Mutations in a minibinder designed against the toxin CcdB

The target is the toxin CcdB from Enterobacterales: MSQFDVYRNPSVKSNPLWPYYLIIQHDYFEDLSTRLVVPLVSKNDLSLNQKRITPLVNVNGADYYVFTPAMTFLDAKKINKMDFVCNVTASRSEIISAFDALLTNT

The starting binder is: SELEKLLDEFAKFGDKEGLEVVELVRKAMRRGSFTKEEIDEILRRLAKIADKTDNEEMRRTAMMIIMQIQLISVANGHWSANYASVSKELLN

Structure prediction before any mutation:
């Protein structure tokens, strides 16, 4: 698994609203037991209009908010390779800028 | 507002703990500001409700309110890493 990989969320409690999550942890830290992640929220399910901290990424032809305020970590062992969907490194600048805004108000 | 609509829908479930949270949020909205302590308490209560309920629509509504409150926390300069426990529980 690598930075900006998108995975299906296997949790039946949350996957109706958070169908995917995104790995934000840099690959330098790949030997750690945890991964920093953020949920993705379908643009069609909610109107989230804070573009600065919730940028859009495209997953399988649909737009999703990168919902940075819900940033958390998961046990790396719980991240199943079979749930891998795509990598959104192409959106790196927007994703990093959102975390800068969240963490430093810049 | 989206938050007002979500609170109205959440109140319709008739859950006692849910109604207490709705009133906490409405009080802060009438005042025009959320304190850090109010945001922390609201998120803690909603996460507990979302985890415990067997009602899928109630859980979804609670999660949508959580997301709106998290956005408010960022706007008010109160966002905290302590909210990670809420998200971790929901992703497990």

All structures and effects on binding here are computed predictions, not measurements.

The first trial makes W79→V + L90→N in the starting binder, which serves as the parent, and the predicted grip on the target loosens. Loop residue W79 hydrogen-bonds to the backbone of target P69 and rests against P69, M71, L102 and L103, whereas valine makes no lasting contact. In helix 5, N90 still meets target W18. Losing the large ring is the likelier cause, although neither mutation is tested alone.

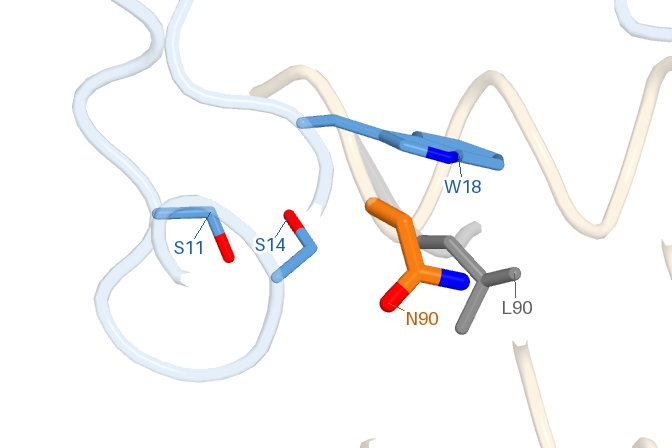
L90→N near target S11, S14 and W18, with the old side chain gray, the new one orange and target residues blue. Here and below, any dashes link polar atoms that lie close in one sampled model; a bond that most other predictions lack is treated as absent in the text.

The L71→K variant, modelled with the target, appears to be a much weaker binder. In helix 4 of the parent, L71 lies against target Q50, I53 and F67. The variant cannot be placed reliably, so its contacts are unknown, but burying a charge beside those hydrophobic side chains is probably costly.

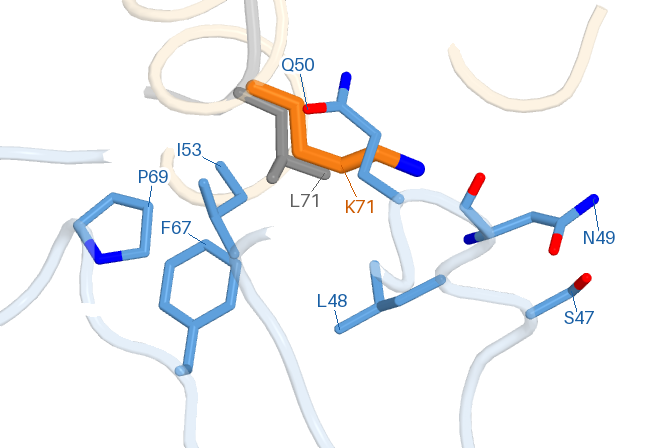
L71→K laid onto the parent's pose, near target Q50, I53 and F67.

Q70→I + L71→I leaves the binder's predicted hold looser than the parent's. Position 70 in helix 4 still touches target F67 and P69, while position 71 trades target I53 for L48. Adjacent β-branched residues may suit this helix poorly, but the contacts offer no clear explanation.

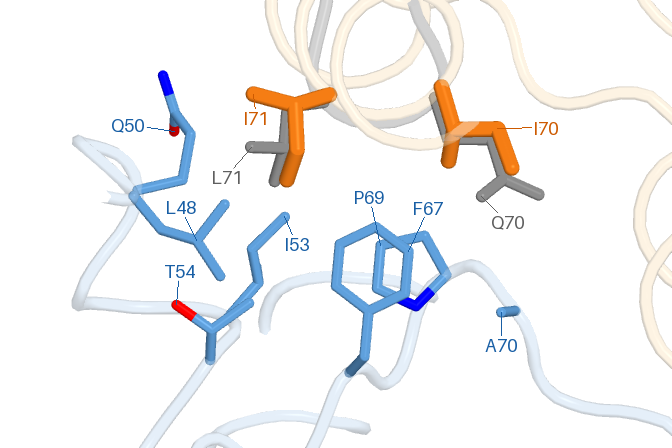
Q70→I + L71→I near target L48, Q50, I53, F67 and P69.

With L71→V, the computed grip neither tightens nor loosens appreciably. Valine keeps target Q50 and F67 but no longer reaches I53. A smaller hydrophobic residue thus seems sufficient, and neither branching at 71 nor the loss of I53 alone readily explains the previous trial. The parent is retained.

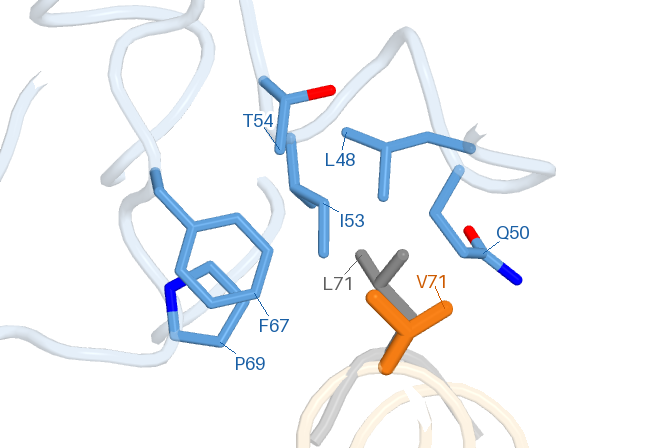
L71→V near target Q50, I53 and F67.

Modelled in the complex, E2→L + W79→V seems to bind more weakly. Position 2 in helix 1 only grazes the target before and after, while V79 again gives up tryptophan's backbone hydrogen bond and hydrophobic contacts. The recurring loss points to W79 as an anchor.

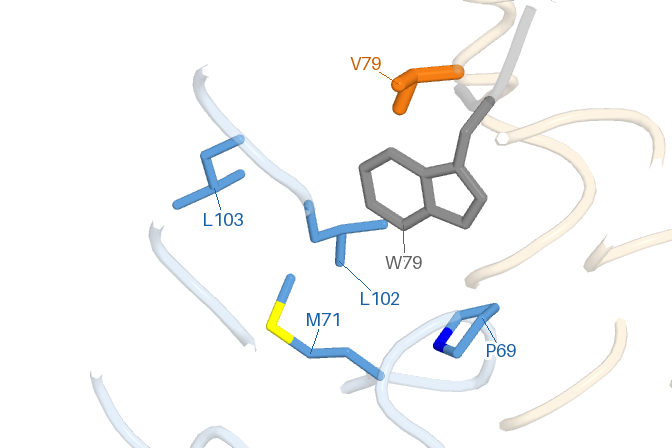
W79→V near target P69, M71, L102 and L103.

M63→D leaves the predicted hold far looser. The parent's M63, in helix 4, nestles against target S14, L17 and W18, and the variant has no dependable bound position. A short, charged aspartate is presumably a poor substitute for methionine against leucine and tryptophan.

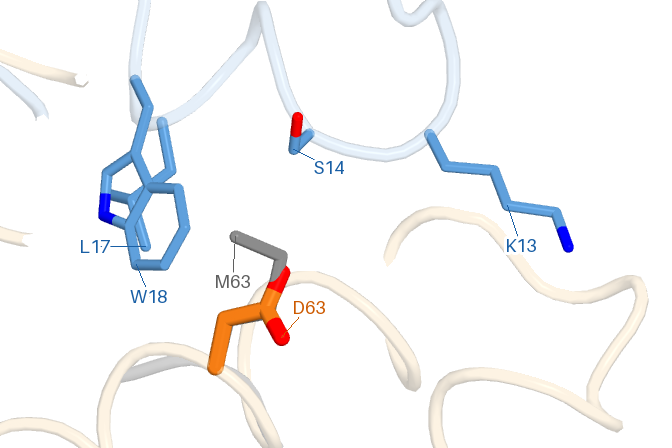
M63→D laid onto the parent's pose, near target K13, S14, L17 and W18.

The expected grip of the R60→L + N92→Q variant is about the same as the parent's. Both original residues only brush the target. L60 in helix 4 now meets target P16, and the terminal Q92 forms a backbone hydrogen bond with target S11. These peripheral contacts seem to add little, and neither mutation is kept.

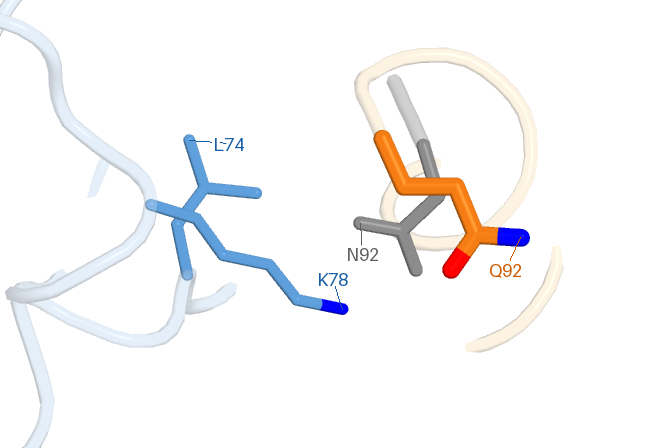
N92→Q near target L74 and K78.

The L71→N variant is modelled as a weaker binder. Asparagine retains target Q50 but loses I53 and F67, and binder W79 loses target L103. Since valine keeps F67 and is tolerated, nonpolar contact with that ring appears to be what position 71 supplies.

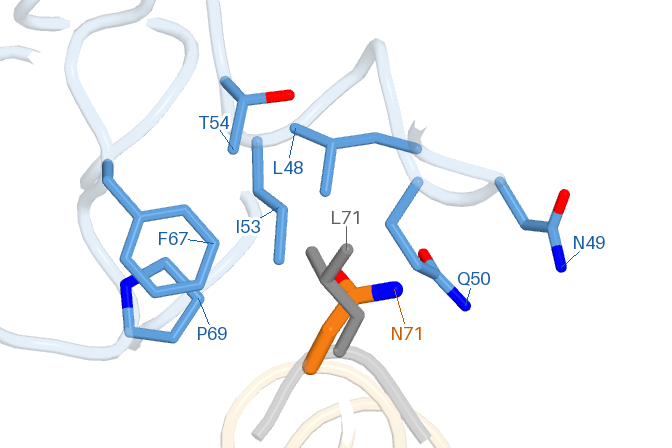
L71→N near target Q50, I53 and F67.

M67→I leaves the computed hold much looser than the parent's. From helix 4, M67 reaches target L17, W18, V41, L46 and F67. Isoleucine keeps all but W18, and contacts gained elsewhere do not compensate. The pocket probably needs methionine's length and flexibility as well as its hydrophobicity.

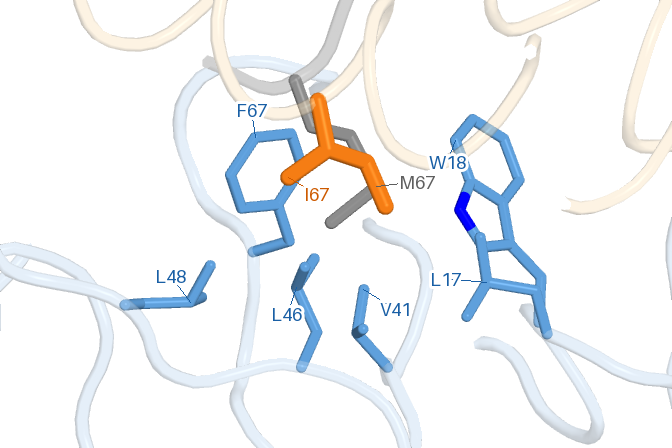
M67→I near target L17, W18, V41, L46 and F67.

With S87→I, the predicted grip tightens. In helix 5, S87 touches target A70 and T72 and hydrogen-bonds to the A70 backbone. Isoleucine forfeits that bond but keeps both neighbors and adds target W18, suggesting that covering the aromatic ring is worth more than the polar interaction. This variant becomes the parent.

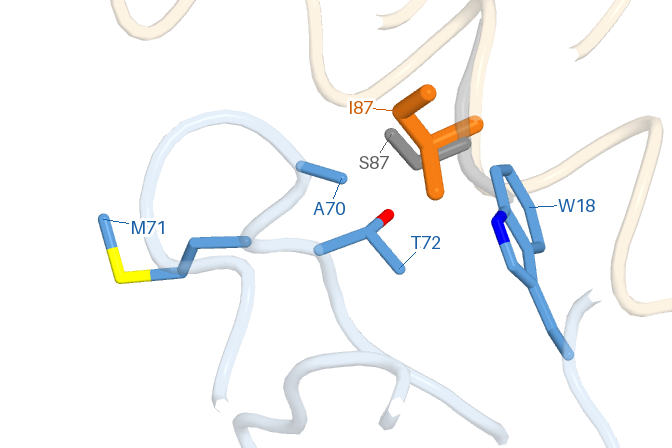
S87→I near target W18, A70, M71 and T72.

The Q70→H + L90→V variant, modelled with the target, seems a far weaker binder. In the new parent, Q70 hydrogen-bonds to the backbone of target P69, while L90 lies on target W18 and makes backbone hydrogen bonds with S11 and S14. The variant's placement is too uncertain to show which interactions fail or which mutation is responsible.

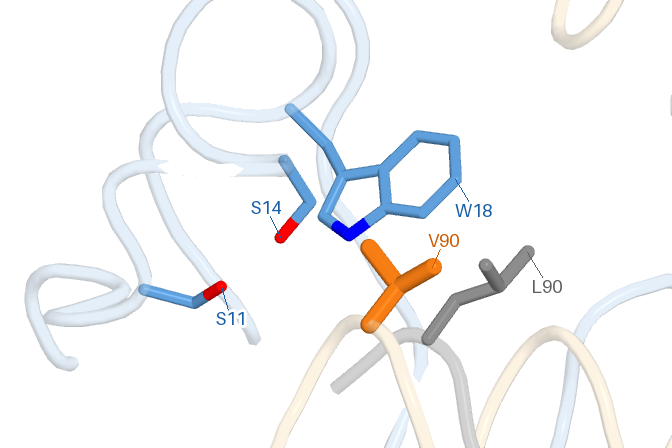
L90→V near target S11, S14 and W18.

M67→K + A75→S leaves the predicted hold far looser, and the binder sits differently. K67 abandons target W18, V41, L46 and F67, lying instead by P16 and L17 and forming a salt bridge with D45. Position 75, also in helix 4, loses only a faint contact with target Q50. A charge unsuited to the methionine pocket is the more plausible cause.

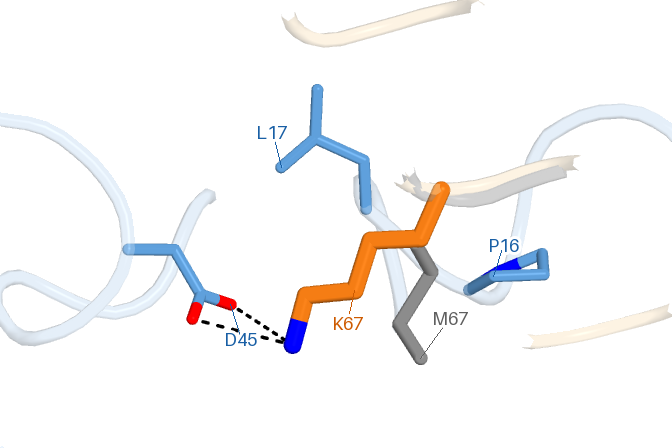
M67→K near target P16, L17 and D45, with the parent laid onto the variant's pose.

The computed grip of the V74→I + A75→L variant loosens sharply. I74 keeps target P69 and L102 but loses I53, and L75 settles against target Q50. Although binder Y83 gains contacts, binder Q70 and W79 both lose their hydrogen bonds to the target P69 backbone. The added bulk in helix 4 may push these neighbors out of position.

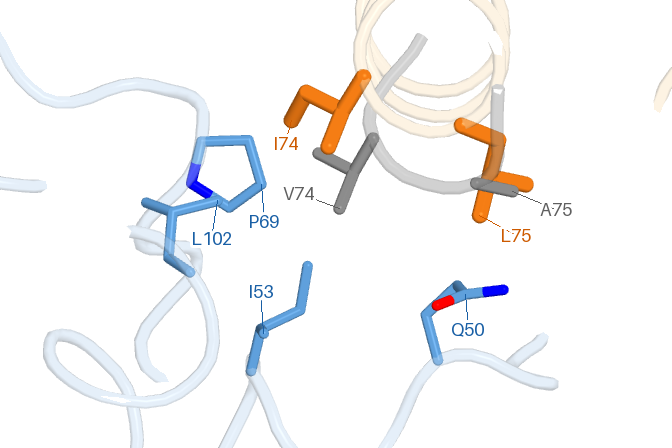
V74→I + A75→L near target Q50, I53, P69 and L102.

In the modelled complex, M63→F + A84→L appears to bind far more weakly. F63 keeps target S14 and L17 but exchanges W18 for K13, while L84 in helix 5 meets target T72 just as alanine does. As with M67→I, a lost methionine contact with W18 is a plausible cause, though a cost from L84 cannot be excluded.

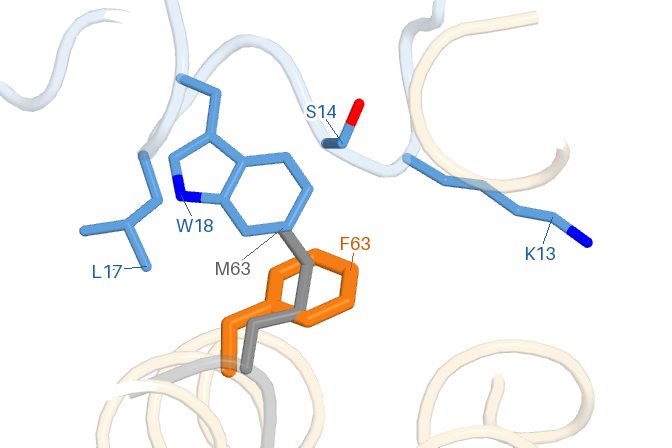
M63→F near target K13, S14, L17 and W18.

L71→W + I87→H leaves the expected hold much looser. W71 picks up target L48 and I53 but loses F67 and a backbone hydrogen bond with Q50, and binder Q70 loses its bond to target P69. H87 keeps isoleucine's neighbors but is more polar. Crowding at 71, polarity at 87 or both could be responsible.

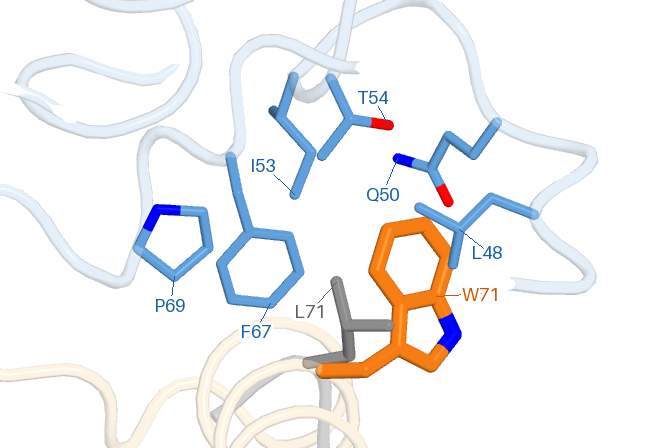
L71→W near target L48, Q50, I53 and F67.

With A84→M + L91→F, the predicted grip tightens. Both lie in helix 5, where M84 keeps its backbone hydrogen bond with target T72 and extends to F73. L91 touches target W18 and L74, and phenylalanine adds N9, Y21, P39 and T72. The ring appears to fill this partly aromatic pocket more fully, but the gain cannot be assigned to either mutation alone. Both join I87 in the new parent.

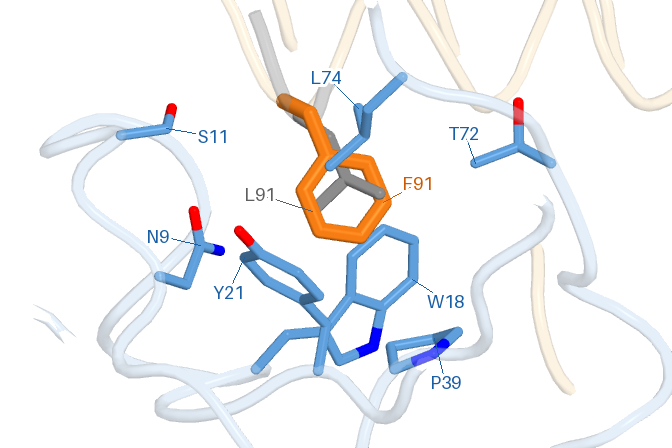
L91→F near target N9, W18, Y21, P39, T72 and L74.

The G18→A + V74→A variant, as modelled, seems no different as a binder. Binder position 18, in helix 2, has no stable contact either way. A74 only skims target I53 and L102, where valine sits firmly against these and P69, so valine's contacts may be dispensable. The parent stays.

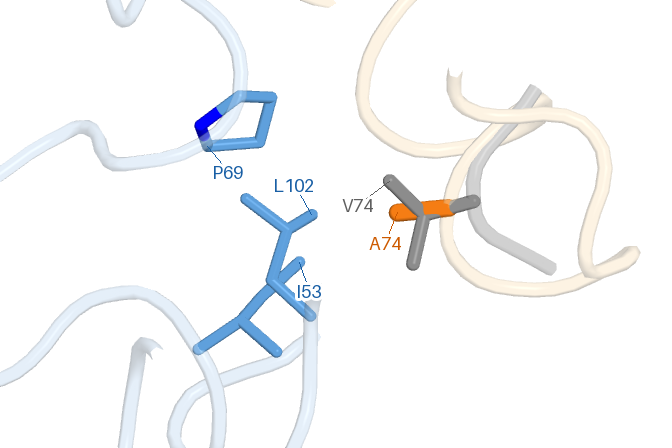
V74→A near target I53, P69 and L102.

S85→P leaves the predicted hold about as it was. S85 in helix 5 makes no persistent contact, and proline just grazes target F73. Proline often disrupts helices, but seems tolerated at this spot outside the main contacts. It is not carried forward.

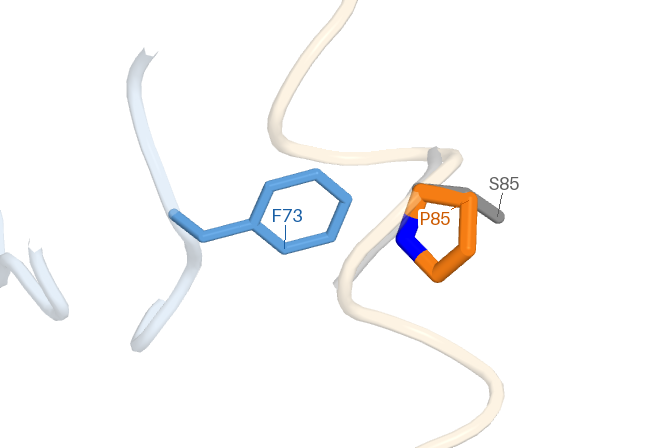
S85→P near target F73.

The best design carries A84→M + S87→I + L91→F and is predicted to bind far better than the starting binder: SELEKLLDEFAKFGDKEGLEVVELVRKAMRRGSFTKEEIDEILRRLAKIADKTDNEEMRRTAMMIIMQIQLISVANGHWSANYMSVIKELFN

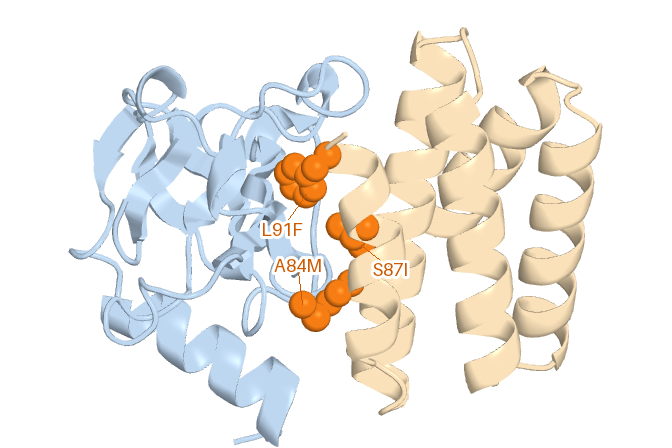
The final complex, with the target pale blue, the binder pale orange and the side chains of M84, I87 and F91 as orange spheres.

Against CcdB, the predictions favor a largely hydrophobic binder face that surrounds target W18 and extends across F67 and P69. In helix 4, they favor flexible methionines at 63 and 67 that reach target W18, and a modest aliphatic residue, leucine or valine, at 71 against target F67. Binder Q70 and W79 appear worth keeping for their hydrogen bonds to the target P69 backbone, with the tryptophan also covering target M71, L102 and L103, although both are changed only alongside other positions. The gains come from larger nonpolar side chains in helix 5: isoleucine at 87, and methionine at 84 together with phenylalanine at 91, with L90 retained.

The predictions disfavor charged or polar residues at binder positions 63, 67 and 71, and isoleucine at 67. On the less direct evidence of paired mutations, they also disfavor a small residue at 79, aromatic rings at 63 and 71, and added bulk at 74 and 75. Extra hydrophobic surface seems to help where it fills unused space while preserving the existing contacts with target W18, F67 and P69.